User: The target is the NfeD-like C-terminal domain-containing protein from Mycobacterium.

Target sequence: MSDALAIGCVGKLVVATRGDRGPGEVLVTVRGSKETFLAWSDDPLPKGSMVLVVETRGGRTVVVEPWNE

Starting nanobody, numbered sequentially: DVQLVESGGGLVQPGGSLRLSCAASGFTLDDYHNGWFRQAPGKEREFIGAIKRGSSTAYYAVSEKGRFTISRDNSKNTLYLQMNSLRPEDTAVYYCAAIEEVDAGGLFRDADYWGQGTLVTVSS

This is the structural model for those sequences.
Amino acid sequence: MSDALAIGCVGKLVVATRGDRGPGEVLVTVRGSKETFLAWSDDPLPKGSMVLVVETRGGRTVVVEPWNE
Amino acid sequence: DVQLVESGGGLVQPGGSLRLSCAASGFTLDDYHNGWFRQAPGKEREFIGAIKRGSSTAYYAVSEKGRFTISRDNSKNTLYLQMNSLRPEDTAVYYCAAIEEVDAGGLFRDADYWGQGTLVTVSS
Repeated sequence: MSDALAIGCVGKLVVATRGDRGPGEVLVTVRGSKETFLAWSDDPLPKGSMVLVVETRGGRTVVVEPWNE
Repeated sequence: DVQLVESGGGLVQPGGSLRLSCAASGFTLDDYHNGWFRQAPGKEREFIGAIKRGSSTAYYAVSEKGRFTISRDNSKNTLYLQMNSLRPEDTAVYYCAAIEEVDAGGLFRDADYWGQGTLVTVSS
């Protein structure tokens, strides 16, 4: 399964991100299946944040941006 | 009566520019999230970027950032994709999409409405 399919998904953080200090975890639906990726973001984002996947880095690791309401 | 129609595709040389249009009828684009996607032969549909409903803020896949610009003209009910510095690997069918809701676990790839696509060929 290519991690690239996560790009363009909106997901929810199940583990907070810590900016450049460490990744969180995002839950997304990819082709009908819920999948969890390690998630990096520029700024720390709390658990429960809605985020958009904008990049994959391999190793089940993505970069996310806040999808704010 | 609900329809999205892409236009502006064609043959362009590497390094060139092209502006795609996506005209909506039967509904108001600004009431939906709007996105651009592309699909090259033998590949999965790829996310390019999106604009949130009621907003002018655009989001882009990192690989496309800086070359492509998404905009919407609400008075014409039309979404645009400005593509610059085109490369042969940009050759694909380009689709616009309208998405009513994106919740947790949602996927822009599962849009409510899709256009039929416009072919862009980048070749010398």

Reply: Every structure and binding outcome here is a prediction from a modeled interface, not a measurement.

User: The first step makes D103G and L107F in the binder's CDR3. Asp103 grazes target Val10 and Met50, and Leu107 rests on target Cys9. What happens?

Reply: The variant ranks about level with the start, which remains the best design so far. Gly103 stays peripheral, while Phe107 lies against target Gly8, Val10 and Trp67, apparently trading contacts without a net gain.

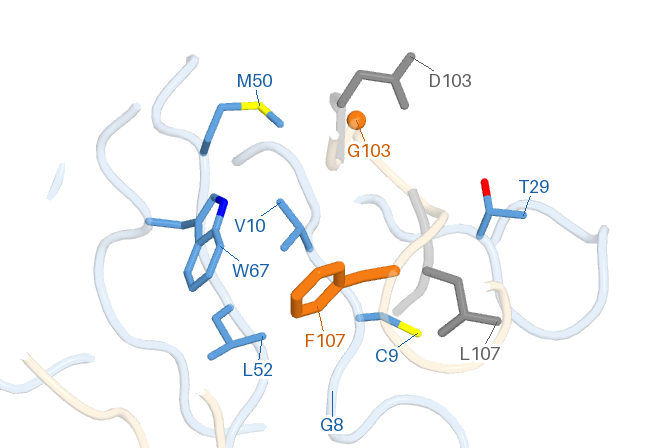
L107F and D103G near target Cys9, Val10 and Trp67, with old side chains gray, new ones orange and target residues blue. Only one of the repeated predictions is pictured each time, with dashes for its possible hydrogen bonds; only those that persist from model to model count as bonds in the text.

User: What about D103M alone, replacing that lightly touching aspartate?

Reply: Predicted binding is essentially unchanged, so it is not kept. Binder Lys52 gains contact with target Glu69, but Met103 only brushes target Val10 and Met50, probably too lightly to matter.

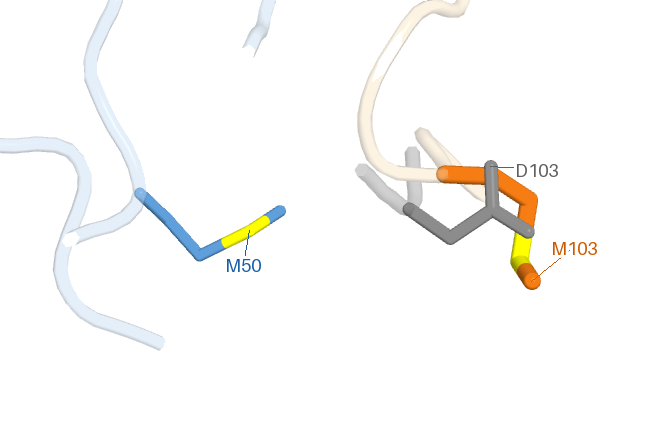
D103M beside target Met50.

User: Binder Arg109 touches target Leu5 and hydrogen-bonds to the backbone there and at Ile7. What does R109F do?

Reply: It ranks about the same, and arginine stays. Phe109 finds no lasting contact, and the contacts do not explain why losing those bonds costs so little.

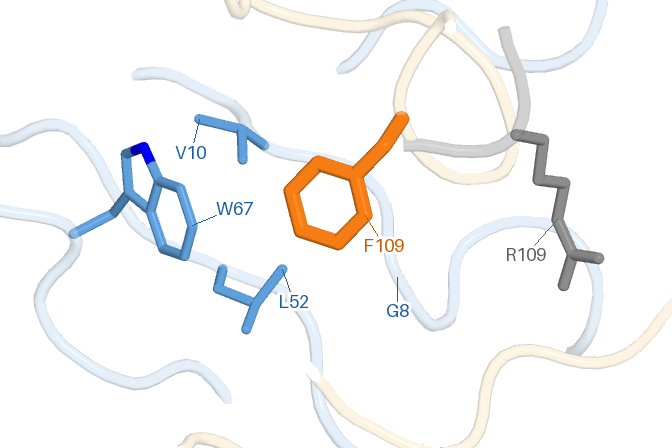
R109F near target Gly8, Val10 and Trp67, with the old binder overlaid on the new pose.

User: Next come K52F and D103L. In CDR2, Lys52 lies against target Trp67 and hydrogen-bonds to the target's Asn68 backbone, while binder Asp103 is peripheral.

Reply: This is expected to be a much weaker binder and is dropped. No reliable pose emerges. Since other mutations at 103 are tolerated, losing lysine is the likelier cause, though it is not tested alone.

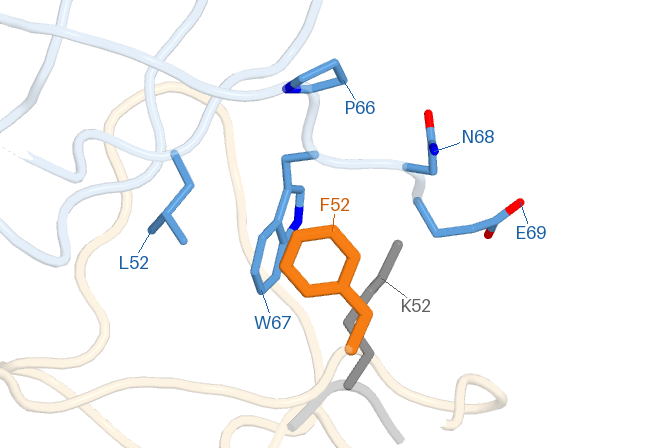
K52F near target Trp67, Asn68 and Glu69.

User: And G106N with F108L? Binder Gly106 skims target Cys9 and Val10, and Phe108 sits against target Gly8 and Trp67.

Reply: The ranking hardly moves, so neither carries forward. Leu108 has no stable contact, but Asn106 meets target Cys9, binder Leu107 reaches target Val10, and binder Tyr59 hydrogen-bonds to the target's Pro66 backbone. These gains may offset the loss.

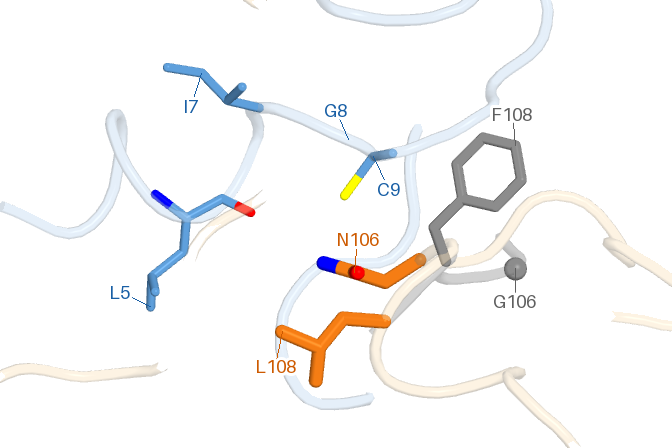
G106N and F108L near target Gly8 and Cys9, with the old binder overlaid on the new pose.

User: Tyr59 in CDR2 leans on target Leu52 and Trp67. How does Y59F fare?

Reply: It ranks alongside the best design so far and is set aside. Phe59 keeps both contacts, suggesting that the ring matters more here than the hydroxyl.

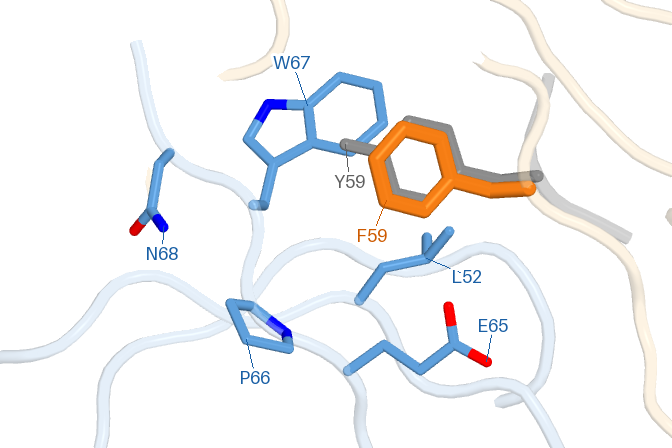
Y59F beside target Leu52 and Trp67.

User: F108W enlarges the binder ring resting on target Gly8 and Trp67. What follows?

Reply: Expected binding is similar, so phenylalanine stays. Trp108 only grazes target Leu5, Ile7 and Cys9, perhaps compensated by a hydrogen bond from binder Tyr59 to the target's Pro66 backbone.

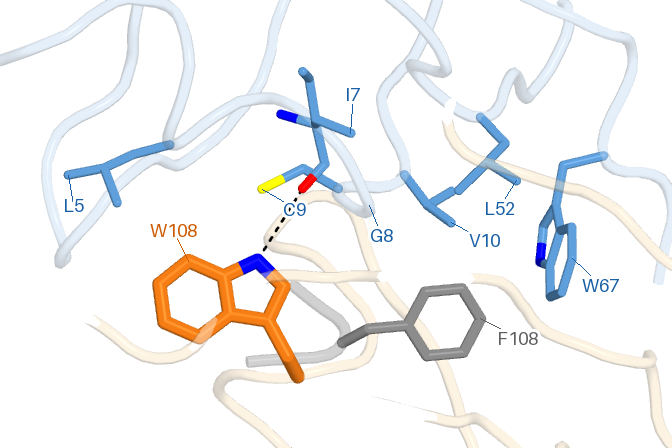
F108W among target Leu5, Ile7, Gly8 and Trp67.

User: His33 in CDR1 also touches target Trp67. What about H33P?

Reply: It ranks lower and is rejected. The pose is uncertain, but proline may remove useful packing against the tryptophan or distort the loop.

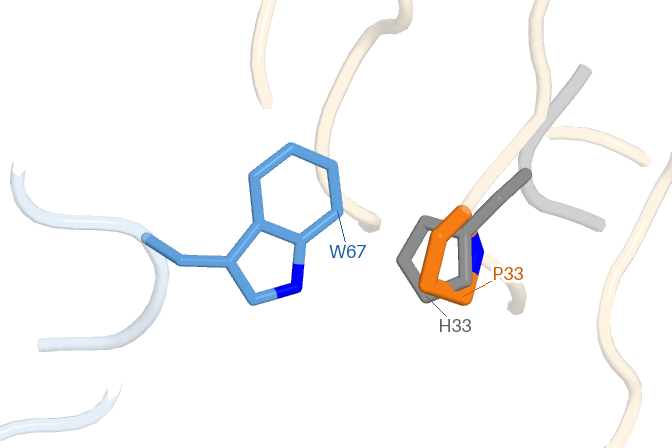
H33P beside target Trp67.

User: Suppose H33W and L107F come together, changing the binder's contacts with target Trp67 and Cys9, respectively.

Reply: The pair is predicted to diminish binding sharply and is discarded. There is no dependable pose to inspect. L107F is tolerated alongside D103G, so suspicion falls on the bulky Trp33, although the combination could be responsible.

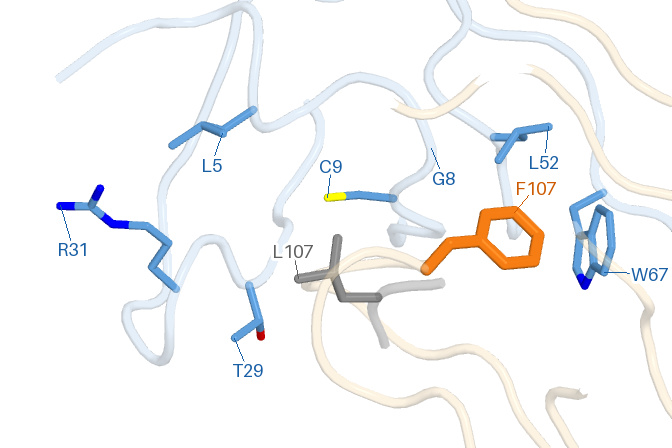
L107F near target Cys9 and Trp67, with the variant overlaid on the earlier design's pose.

User: The backbone of binder Gly105 hydrogen-bonds to target Thr29 and the target's Val10 backbone. What does G105H change?

Reply: The rank holds roughly steady, and the start remains the best design so far. His105 loses the Val10 bond but makes one to Thr29, which may be a fair exchange.

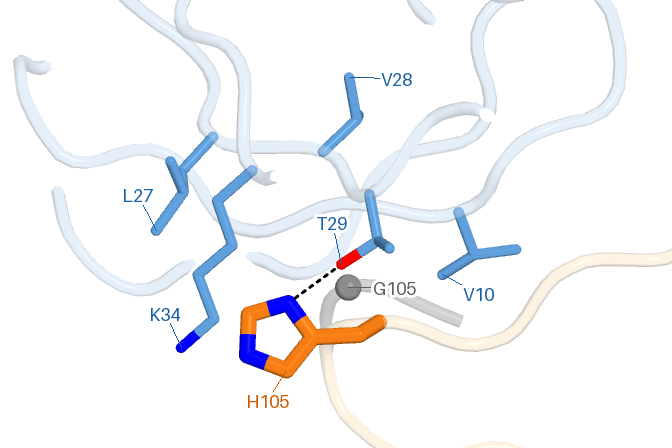
G105H near target Val10 and Thr29.

User: How about L107S, replacing the binder leucine that rests on target Cys9?

Reply: This is expected to be a stronger binder and becomes the best design so far. Ser107 keeps the Cys9 contact and hydrogen-bonds to the target's Gly8 backbone. Elsewhere, target Glu69 gains a hydrogen bond from binder His33 and a salt bridge from binder Arg53, while the binder's Val102 backbone bonds to target Trp67. A small hydroxyl side chain probably suits this target strand and lets the loops settle closer.

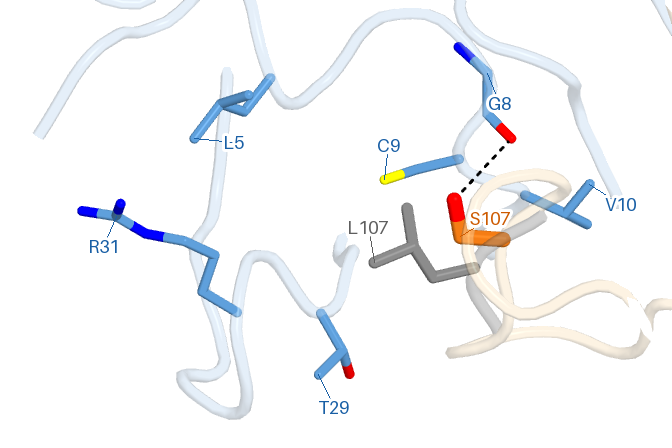
L107S beside target Gly8 and Cys9.

User: The next step adds E101K to that design. Glu101 in CDR3 only just reaches target Glu69.

Reply: It ranks far higher and is carried forward. Lys101 lies against Glu69, and binder Lys52 gains a hydrogen bond to target Asn68, though binder Tyr59 loses contact with target Glu65. Reversing the charge likely turns repulsion into attraction at the target's acidic C-terminal end.

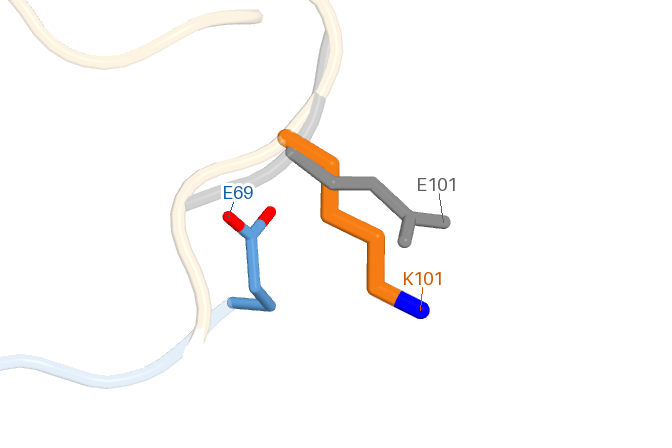
E101K beside target Glu69.

User: What about R53K with V102L? Binder Arg53 forms a salt bridge with target Glu69. Binder Val102 touches target Val10, and its backbone hydrogen-bonds to target Trp67 and Glu69.

Reply: Together they are predicted to boost binding, and both are kept. Lys53 preserves the salt bridge, while Leu102 retains valine's interactions and adds packing against Trp67. Binder Tyr59 and Ala104 pick up target Glu65 and Met50, respectively, though binder Gly105 loses its bond to target Thr29. Leucine's longer reach may fill the hydrophobic patch better, but neither mutation can be credited alone.

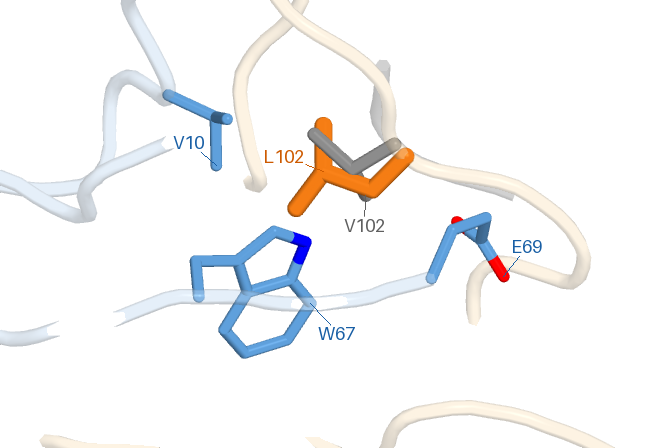
V102L among target Val10, Trp67 and Glu69.

User: Binder Ser107 bonds to the target's Gly8 backbone and touches its Cys9. How does S107D compare?

Reply: It ranks lower, so serine stays. Asp107 still touches Cys9 but lacks the Gly8 bond, and binder Phe108 leaves target Leu52 and Trp67. New contacts from binder Lys52 to target Trp67 and binder Val62 to target Val54 apparently fall short. A likely reason is that charged aspartate cannot replace serine's hydroxyl as a hydrogen-bond donor.

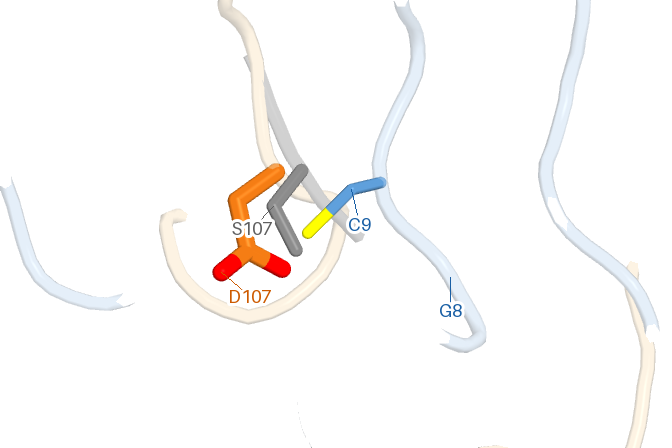
S107D beside target Gly8 and Cys9.

User: And R109K, where the binder's arginine touches target Leu5 and bonds to the target backbone at Leu5 and Ile7?

Reply: The variant is expected to be a weaker binder and is not adopted. Lys109 merely brushes Leu5, although binder Val62 gains contact with target Val54. Arginine's branched hydrogen-bonding group may matter more than its charge. Since R109F is neutral in the starting design, any such need seems to depend on the surrounding interface.

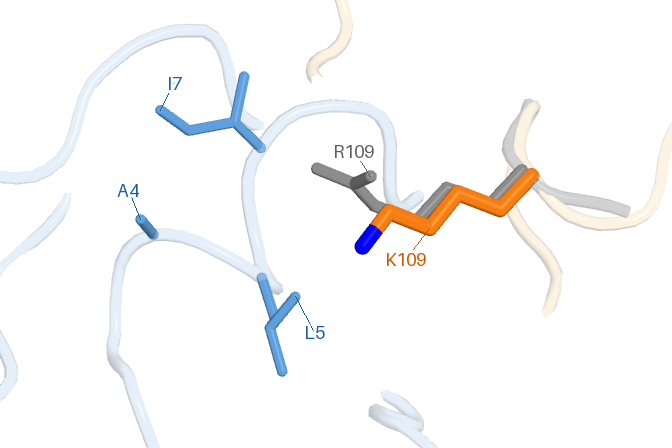
R109K near target Ala4, Leu5 and Ile7.

User: What happens with L102A and F108N? Binder Leu102 contacts target Val10 and Trp67, with backbone bonds to Trp67 and Glu69. Binder Phe108 contacts target Leu52 and Trp67 and pairs backbones with target Gly8.

Reply: This ranks far below the best design so far and is dropped. Ala102 scarcely reaches Val10, and Asn108 only skims target Leu5, Ile7 and Gly8. Binder His33 and Lys53 lose target Glu69, and binder Tyr59 loses target Glu65, while binder Lys52 and Val62 gain contacts. Removing both hydrophobic side chains probably loosens the interface around Trp67, though their separate roles are unresolved.

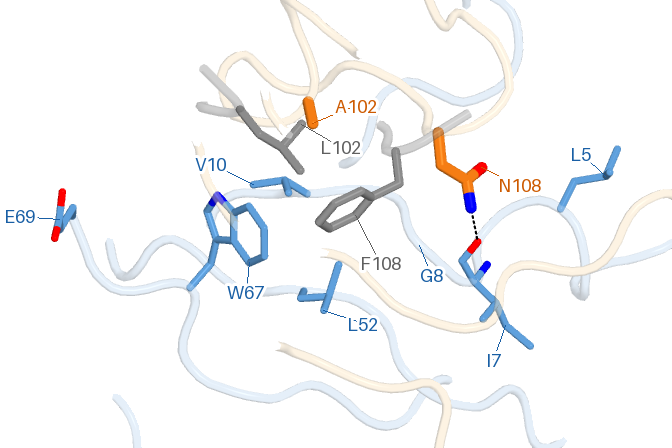
L102A and F108N near target Gly8, Val10, Leu52 and Trp67.

User: Which design ranks highest overall?

Reply: The one carrying R53K, E101K, V102L and L107S, which ranks far above the start and has a confidently modeled interface.

Its sequence: DVQLVESGGGLVQPGGSLRLSCAASGFTLDDYHNGWFRQAPGKEREFIGAIKKGSSTAYYAVSEKGRFTISRDNSKNTLYLQMNSLRPEDTAVYYCAAIEKLDAGGSFRDADYWGQGTLVTVSS

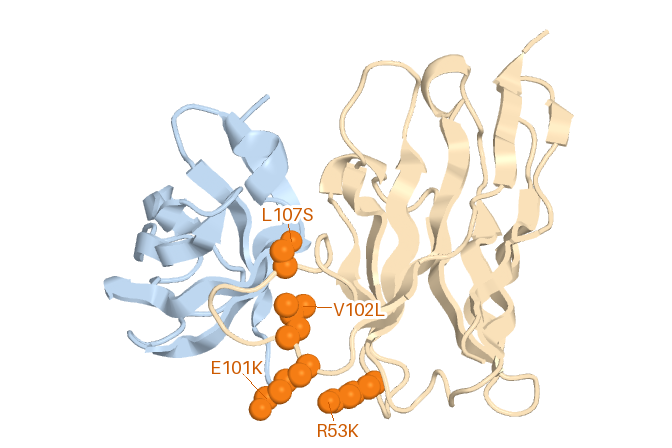
The whole final complex, with the target pale blue, the binder pale orange and side chains that differ from the start as orange spheres.

User: What does this target want from a binder?

Reply: The predictions favor a CDR3 that follows the target strand from Gly8 to Val10, using backbone hydrogen bonds from binder positions 105, 106 and 108 and a small donor, serine, at 107. Arginine at binder position 109 holds the neighboring target backbone.

They also favor covering target Val10, Leu52 and Trp67 with hydrophobic or ring-bearing side chains: binder Leu102, Phe108, Tyr59 and His33. Near target Asn68 and Glu69, they favor positive charge at binder positions 52, 53 and especially 101. Binder position 103 appears permissive.

In the binder, they argue against glutamate at 101, aspartate at 107, proline at 33 and lysine at 109. Paired mutations also caution against bulky aromatics at 33 or 52, and against shrinking 102 and 108 together.